Shaping a minibinder against a gas vesicle protein

The surface this binder covers on its target, a gas vesicle protein, is mostly helical. Phenylalanines, leucines and valines form a greasy patch, with acidic side chains along one edge and a proline-rich loop beyond them.

The target sequence is: MANTRAHATPQSDAFLQFLVNLVNNGDGLQGIGVTLQMGGMLLGGTIISGADYFDRFADGFASALQADTDDRESVRRTLAELGDVFRLPQPVEPLPNYIHLSDALFFTTDGEPISEQPTLWRGRLSEVDGFVLGRLQPKG

The starting design, a helical minibinder of 92 residues, is: GPKTLPELVQINLRLARLLVELARKGLLDPERRRQAMDVMIGANRFLRRRAPGDREANAELLRLAEKLLEAMPEERAKWDPAYEEFEIKARQ

Structure prediction before any mutation:
């Protein structure tokens, strides 16, 4: 189910889109920490490129399969190919539609942890209500 | 090297078929089932956004999404292809 309840006509924060583009283009930036407000929650994580996201996702997905080595490699390669669009220089326009995070953790708006383990995450920039630079982290 | 749009369409179709096969064979644990559904949703949105004129590819991908939901009925609340198509049209 798409999360369209928050707004019927969502729009994306151009500054956040700019940061996403910088990371996708590899212009010397890696590991930009952010905290996003979306879906009634806070999401802390590190912005990574779309290519890096799909490489990491492909590795994790394939390694968890109950399949032989050849089938696991076939799955890994096919999933990683989804990231190929992000290996090209990303144009200034149109601005990106997706943000990719590593080490993502979810919190309530009061800052209480919802998720227990950091994860890879991607989402639509149009669904982000606001953001700050810097990762929100649980105590301990 | 760079991928063309037709190549990306075929990658998404190949992946969708693979996910359906893995689900039908019982090779996806609960976490991989959730991830597979996210991948299928992304593939369908990609084709509709980037290749709307490829009617055959979009129709096949939607059919594959329905097959995946049949194999993983616990994931149906996450995504309804018919509802998603209505939602996209309402935004235009």
């Amino acid at each position: 189910m798409a999360n369209t309840r928050a707004h019927a006509t969502p729009q994306s924060d151009a500054f956040l889109q700019f940061l996403v583009n910088l990371v996708n283009n590899g212009d010397g930036l890696q590991g930009i920490g952010v905290t996003l407000q979306m879906g009634g929650m806070l999401l802390g994580g590190t912005i990574i490129s779309g290519a890096d996201y799909f490489d990491r996702f492909a590795d994790g997905f394939a390694s968890a399969l109950q399949a032989d080595t050849d089938d696991r490699e076939s799955v890994r390669r096919t999933l990683a190919e989804l990231g190929d669009v992000f290996r090209l220089p990303q144009p200034v326009e149109p601005l990106p539609n997706y943000i990719h995070l590593s080490d993502a953790l979810f919190f309530t708006t009061d800052g209480e942890p919802i998720s227990e383990q950091p994860t890879l995450w991607r989402g639509r920039l149009s669904e982000v209500d606001g953001f700050v630079l810097g990762r929100l982290q649980p105590k301990g | 090297g760079p991928k063309t749009l037709p190549e990306l369409v075929q990658i998404n179709l190949r992946l969708a078929r693979l996910l359906v096969e893995l689900a039908r064979k019982g090779l996806l644990d609960p976490e991989r089932r959730r991830q597979a559904m996210d991948v299928m949703i992304g593939a369908n949105r990609f084709l509709r956004r980037r290749a709307p004129g490829d009617r055959e590819a979009n129709a096949e991908l939607l059919r594959l999404a329905e097959k995946l939901l049949e194999a993983m009925p616990e994931e149906r609340a996450k995504w309804d292809p018919a509802y998603e198509e209505f939602e996209i049209k309402a935004r235009q």

Every structure and binding verdict here comes from computation, not from experiment. Each variant is made from the best design so far and compared with it, and its changes are carried forward only if it ranks higher.

Q: The binder's Lys3 forms a salt bridge with target Asp84, and its Leu18, in the first helix, rests on target Val75. Could Lys3Ile with Leu18Arg boost binding?

A: No, the pair likely reduces it. The variant finds no dependable position on the target. Losing a charge pair and pushing a charge against valine could both hurt, but their effects cannot be separated here.

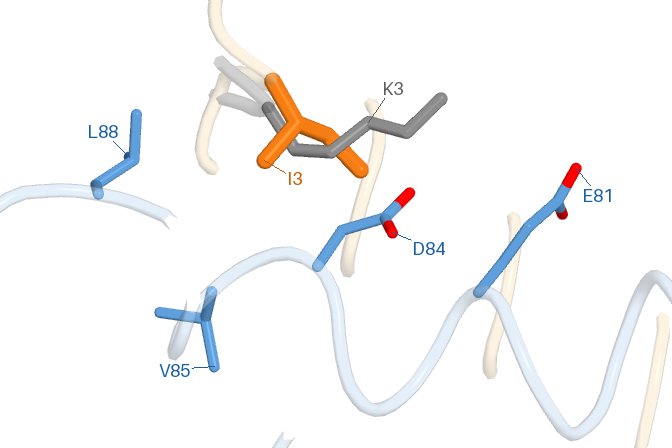
Lys3Ile is shown near target Glu81, Asp84, Val85 and Leu88, with the old side chain gray, the new one orange and the target's residues blue. Here and below, any dashes link polar atoms that lie close in one sampled model; some don't hold up in repeat predictions, and the text doesn't count them.

Q: Leu15, in the binder's first helix, lies against target Thr78, Leu79 and Leu82, while its loop residue Leu28 meets target Phe61. If we make Leu15Phe and Leu28Ile, do we lose affinity?

A: Yes, predicted affinity falls, and the binder's placement becomes uncertain. Both changes stay hydrophobic, so shape is the likelier problem, whether the bulk of the ring or the different branching of isoleucine.

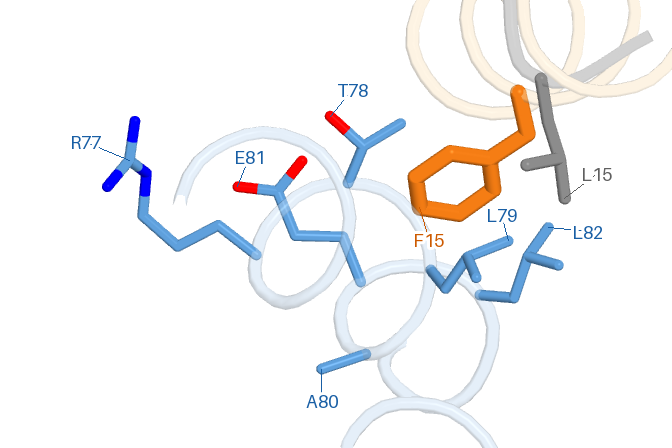
Leu15Phe is shown with target Thr78, Leu79, Leu82 and their neighbours.

Q: Besides Leu15 on that patch, the binder has Arg32, in its second helix, lying across target Phe61 and Ala64. If we swap in Leu15Glu and Arg32Glu, does it hold on any differently?

A: Yes, it is predicted to lose hold, and no convincing complex emerges. Either glutamate would bring a negative charge to a largely nonpolar surface, where shedding water is probably costly.

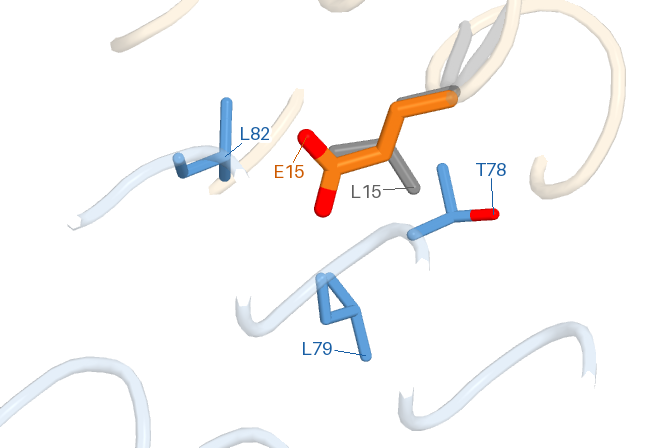
Leu15Glu is overlaid on the earlier design's pose beside target Thr78, Leu79 and Leu82.

Q: Ala77 and Arg91, in the binder's fourth helix, make no lasting contact with the target. Could Ala77Tyr with Arg91Thr strengthen binding?

A: No, binding likely stays level. Neither new residue engages the target, which may be why so little changes. Binder Leu28 loses its contact with target Phe61, at no evident cost.

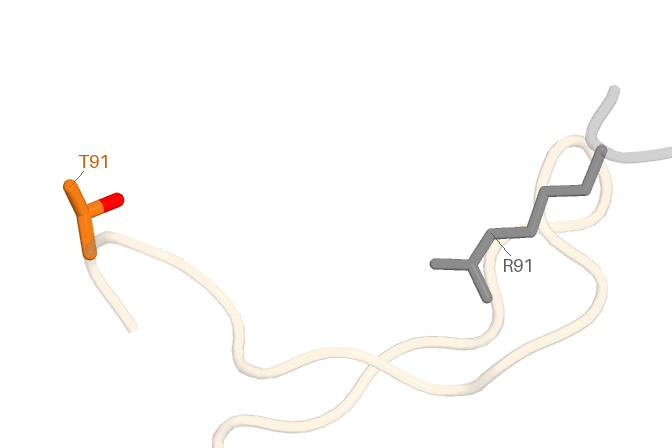
Arg91Thr is shown with the old binder overlaid on the new pose and no target residue close enough to draw.

Q: If we make Arg32Ile alone, replacing the binder side chain that covers target Phe61 and Ala64, do we lose affinity?

A: Yes, computed affinity falls, and the binder has no reliable placement. A hydrophobic residue might seem ideal here, but arginine has a long carbon chain and a flat, charged tip that can lie against an aromatic ring. Short, branched isoleucine probably cannot match that fit.

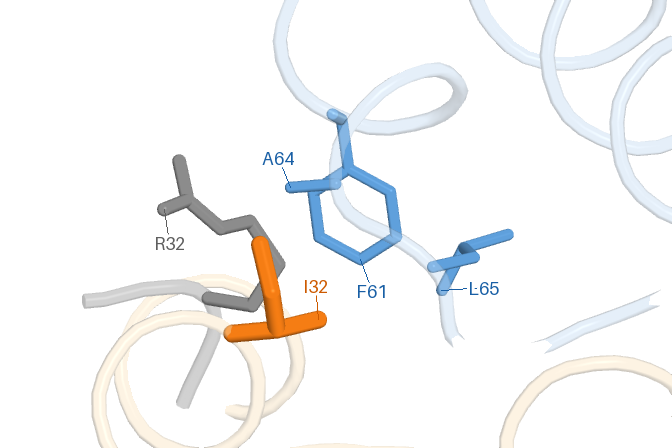
Arg32Ile is shown with target Phe61, Ala64 and Leu65.

Q: The binder's loop residue Leu27 only grazes target Leu65 and Gln66, and its Glu84, in the fourth helix, has no regular partner on the target. If we swap in Leu27Ile and Glu84Ala, does the grip change?

A: Not really, it is predicted to be much as before. Ile27 grazes the same residues and Ala84 stays clear, suggesting that both positions are peripheral. The binder does shift, bringing its Arg49 near the similarly charged target Arg124.

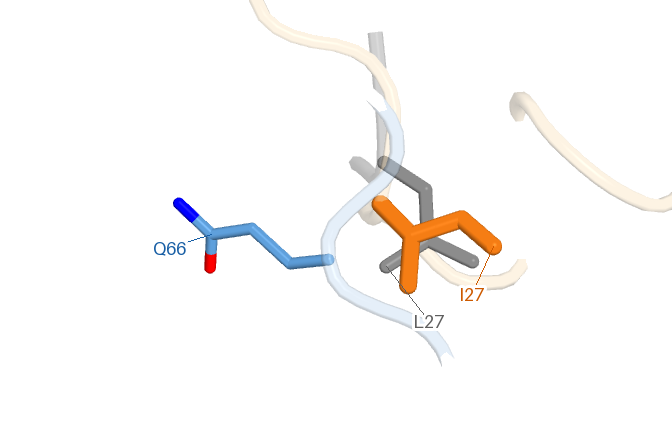
Leu27Ile is shown beside target Gln66.

Q: Leu19, in the binder's first helix, just brushes target Phe61. Could Leu19Lys boost binding?

A: No, it likely reduces binding, and the complex can no longer be modelled with confidence. So faint a contact hardly explains this. Lysine may put a charge too near the greasy patch, or unsettle the binder's own packing.

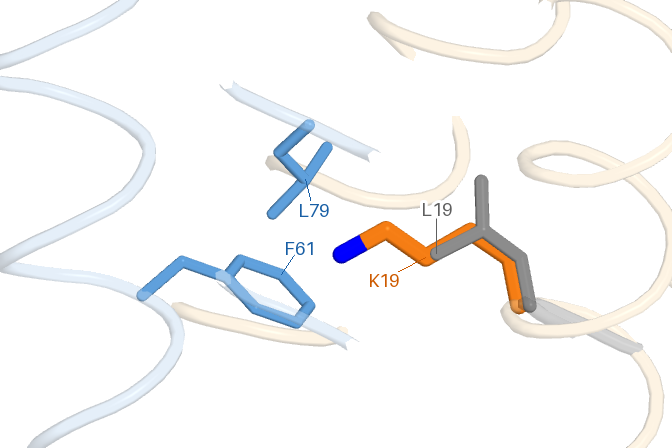
Leu19Lys is overlaid on the earlier design's pose near target Phe61 and Leu79.

Q: Phe86 and Ile88, in the binder's fourth helix, have no consistent contact with the target. If we make Phe86Glu and Ile88Ala, do we lose affinity?

A: No, we are predicted to gain it. Neither replacement engages the target, so the contacts offer no explanation, and neither change can claim the credit alone. Both are carried forward, and this variant replaces the start as the best design so far.

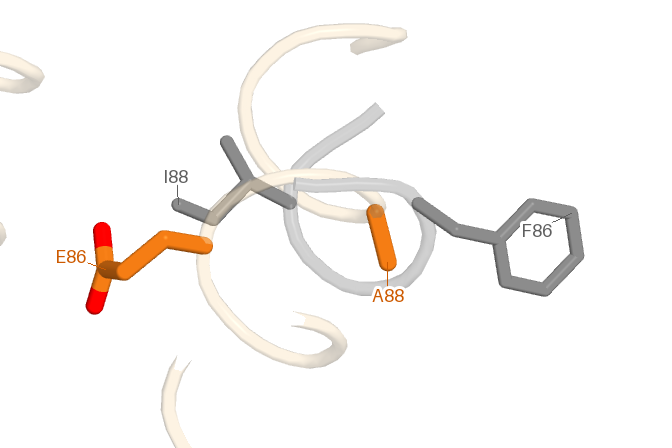
Phe86Glu and Ile88Ala are shown with the old binder overlaid on the new pose and no target residue close enough to draw.

Q: The binder's Asn12, in the first helix, lightly touches target Leu82, and its Leu28 leans on target Phe61. If we swap in Asn12Gly and Leu28Phe, does it hold on any differently?

A: Yes, its predicted hold is far weaker, with no settled position on the target. Glycine may loosen the helix, phenylalanine may crowd target Phe61, or both may contribute.

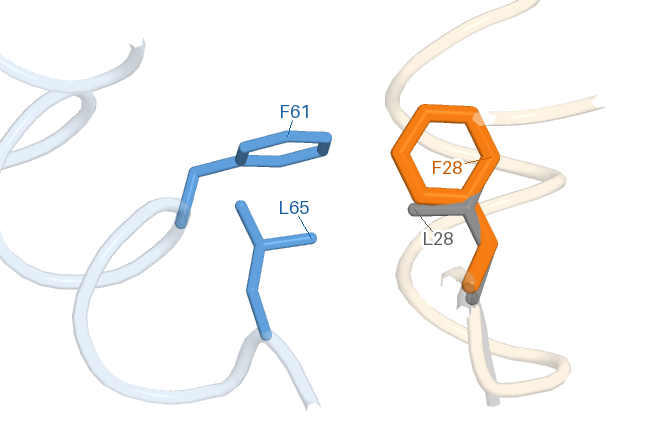
Leu28Phe is shown with target Phe61 and Leu65.

Q: Gln35, in the binder's second helix, nestles against target Phe57 and Phe61. Could Gln35Arg tighten binding?

A: No, it likely weakens binding greatly, and no trustworthy arrangement is found. Although arginine suits binder position 32, the space by these rings may have no room for its extra length and charge.

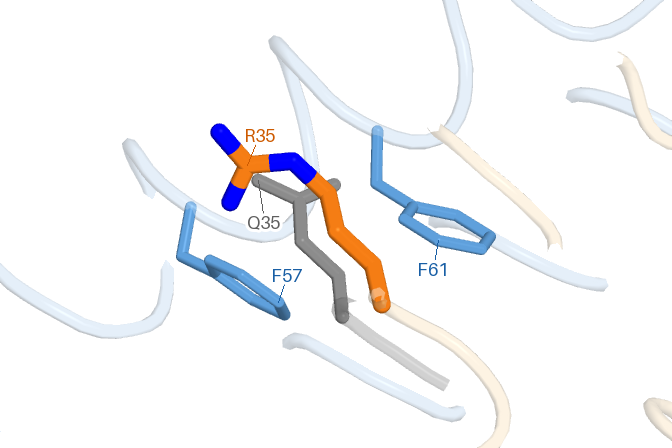
Gln35Arg is shown against target Phe57 and Phe61.

Q: Pro2, in the binder's opening loop, touches target Leu88. If we make Pro2Ile along with Gln35Val, again altering the partner of target Phe57 and Phe61, do we lose affinity?

A: Yes, predicted affinity falls steeply, and where the binder sits is unclear. Valine is shorter than glutamine and less comfortable in a helix, which makes it a plausible culprit, though losing the proline may matter too.

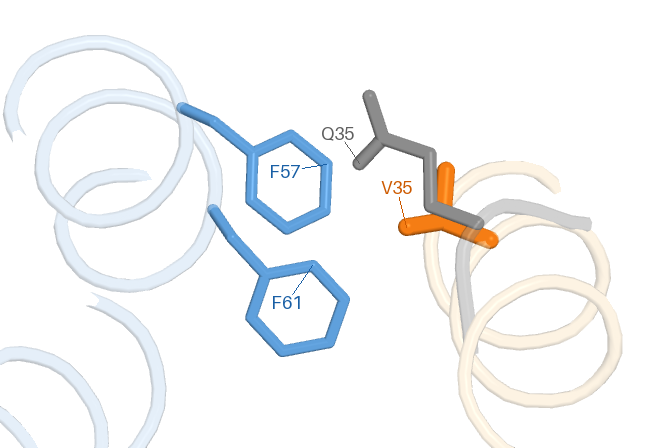
Gln35Val is shown against target Phe57 and Phe61.

Q: In the best design so far, binder Leu27 rests on target Gln66, and binder Arg32 still covers target Phe61 and Ala64. If we swap in Leu27Ile and Arg32Tyr, does the grip change?

A: Yes, the modelled grip is far poorer, with no dependable complex. Leu27Ile is tolerated in an earlier pairing, so suspicion falls on the tyrosine, without proof. Its rigid ring may not settle where flexible arginine can.

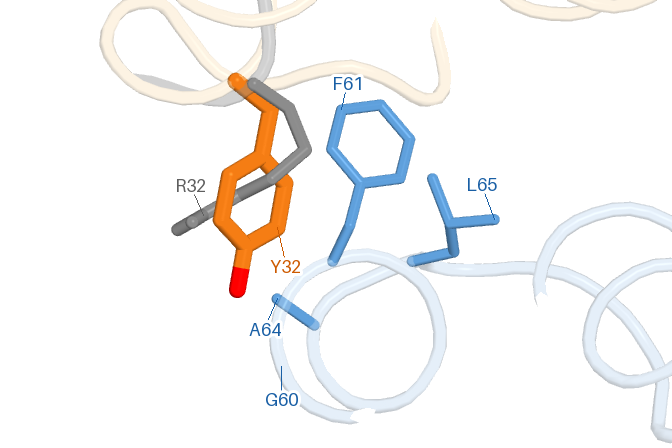
Arg32Tyr is overlaid on the earlier design's pose near target Gly60, Phe61, Ala64 and Leu65.

Q: Return to binder Leu15, pressed against target Thr78, Leu79 and Leu82. Could Leu15Ala boost binding?

A: Yes, it likely boosts binding greatly. Ala15 touches only target Leu82, but binder Leu8 gains contact with target Asp84, and binder Ile11 with target Leu82 and Asp84. Meanwhile, binder Leu22 and Leu27 let go of target Leu65 and Gln66, respectively. A small side chain seems to let the early part of the first helix settle closer, which also fits the poor showing of the variants with phenylalanine or glutamate here. Leu15Ala is carried forward.

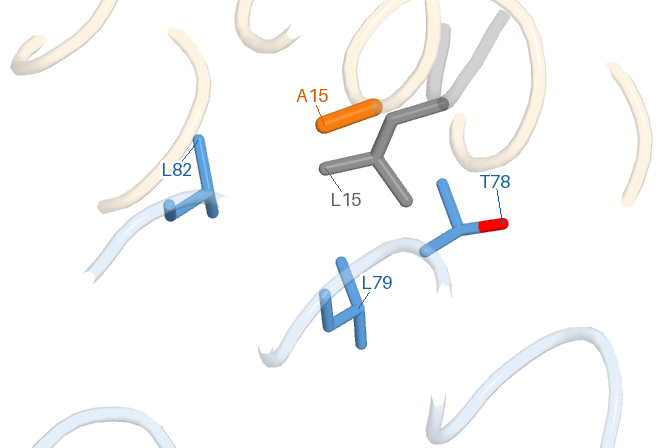
Leu15Ala is shown with target Thr78, Leu79 and Leu82.

Q: Binder Gln35 still sits against target Phe57 and Phe61. If we make Gln35Ile, do we lose affinity?

A: Yes, predicted affinity falls. Isoleucine keeps contact with both rings, but target Arg124 loses its packing with binder Arg45 and its salt bridge with binder Glu85. The branched side chain may alter how the binder sits. Taken with the arginine and valine variants, this suggests a site suited to glutamine's neutral, slender shape.

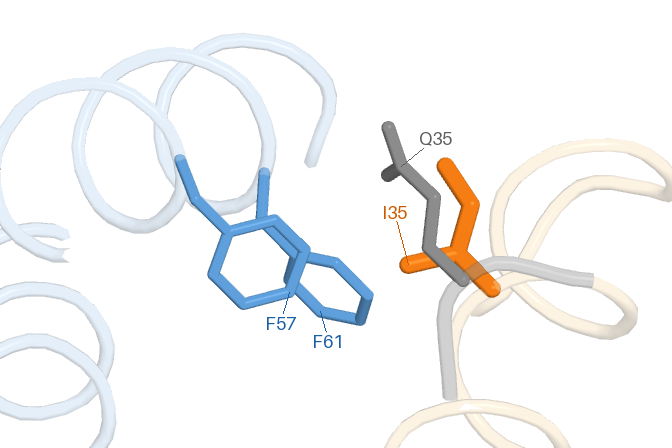
Gln35Ile is shown against target Phe57 and Phe61.

Q: The binder's Lys3 pairs with target Asp84, while its Arg50, in the second helix, scarcely reaches target Pro94. If we swap in Lys3Arg and Arg50Tyr, does it hold on any differently?

A: Yes, it is predicted to hold on better. Arg3 forms salt bridges with both target Glu81 and Asp84. Tyr50 lies against target Val92 and Pro96 and hydrogen-bonds to the backbone of Pro94 and Leu95, while binder Leu8 picks up target Pro91. Arginine's broad tip can span neighbouring acids, and tyrosine offers the loop both a ring and a hydroxyl, so either change may be responsible. Both are carried forward.

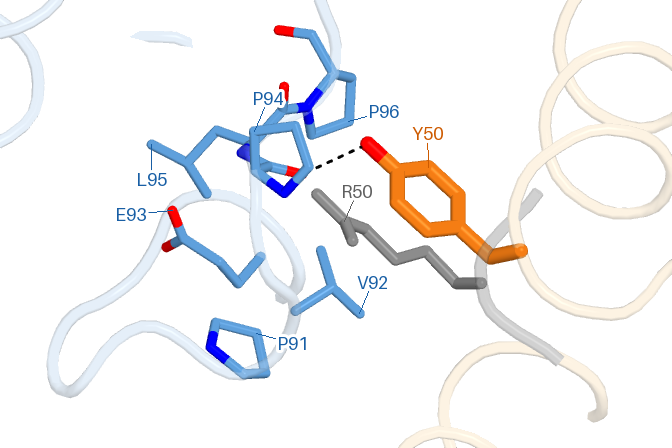
Arg50Tyr is shown beside the target stretch from Pro91 to Pro96.

Q: Neither Ala43, in the binder's second helix, nor Gln92, at its very end, keeps contact with the target. Could Ala43Ile with Gln92Arg strengthen binding?

A: No, binding likely stays level, and neither change is kept. Arg92 finds no steady partner. Binder Ile43 and Asn12 now meet target Leu82, and binder Arg49 touches target Pro94 and hydrogen-bonds to the backbone of Leu95. However, binder Leu8, Val39 and Tyr50 lose target Pro91, Leu82 and Pro96, respectively. The gains and losses appear to cancel.

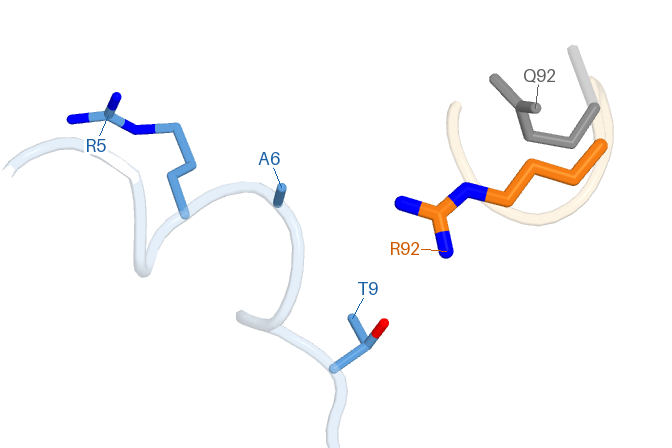
Gln92Arg is shown with target Arg5, Ala6 and Thr9.

Q: In the binder's first helix, Ile11 rests on target Glu81 and Leu82, and Asn12 skims that same leucine. If we make Ile11Asn and Asn12Leu, do we lose affinity?

A: Yes, affinity is expected to fall. Asn11 still touches target Glu81 and hydrogen-bonds to its backbone and to target Asp84, but gives up Leu82, which binder Leu12 only skims. Binder Arg49 and Tyr50 gain polar contacts with target Glu93, and binder Leu8 trades target Pro91 for Leu88. Binder Arg3 loses its bridge to target Glu81, and binder Arg45 comes off target Arg124. The new polar contacts probably do not repay these losses.

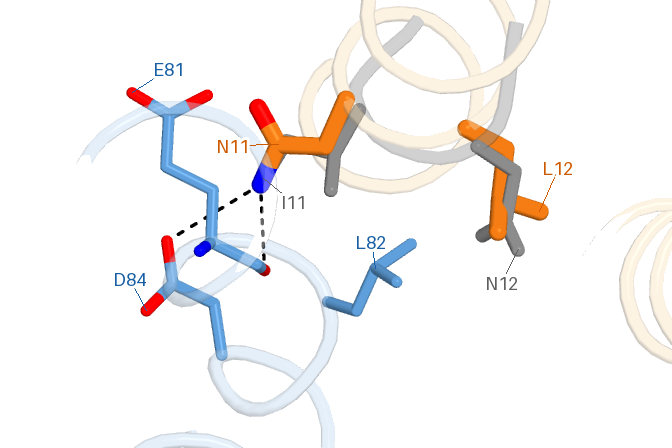
Ile11Asn and Asn12Leu are shown with target Glu81, Leu82 and Asp84.

The best design overall carries Lys3Arg, Leu15Ala, Arg50Tyr, Phe86Glu and Ile88Ala. It ranks far above the start, and its interface is predicted with confidence.

Its sequence is: GPRTLPELVQINLRAARLLVELARKGLLDPERRRQAMDVMIGANRFLRRYAPGDREANAELLRLAEKLLEAMPEERAKWDPAYEEEEAKARQ

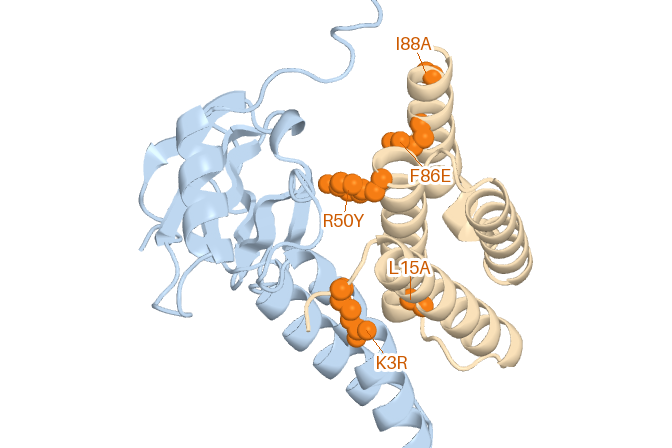
The whole final complex is shown with the target pale blue, the binder pale orange and the side chains that differ from the start as orange spheres.

What, then, does this target want? The predictions favor a mostly hydrophobic first helix, with binder Leu8, Ile11, Leu18 and Leu22 following the target helix from Val85 back to Val75. Within that face they favor a small residue at position 15, where alanine gives the clearest gain from a single change. Around target Phe57 and Phe61, they favor keeping binder Leu19, Arg32 and Gln35, with Leu28 and Val39 completing the cover.

At the edges, the favored design sets positive side chains, binder Arg3 and Arg14, against the acidic patch of target Glu81 and Asp84. It also lays binder Tyr50 on the proline-rich loop and pairs binder Glu85 with target Arg124. Arg3 and Tyr50 are supported only as a pair, as are binder Glu86 and Ala88 away from the interface.

The predictions argue against bulk at binder position 15, new charges facing the greasy patch, and trading the packing at position 11 for hydrogen bonds, though much of that evidence comes from paired changes. They also discourage replacing binder Arg32 or Gln35 with something greasier. On this surface, how a side chain fits appears to count for more than how hydrophobic it is.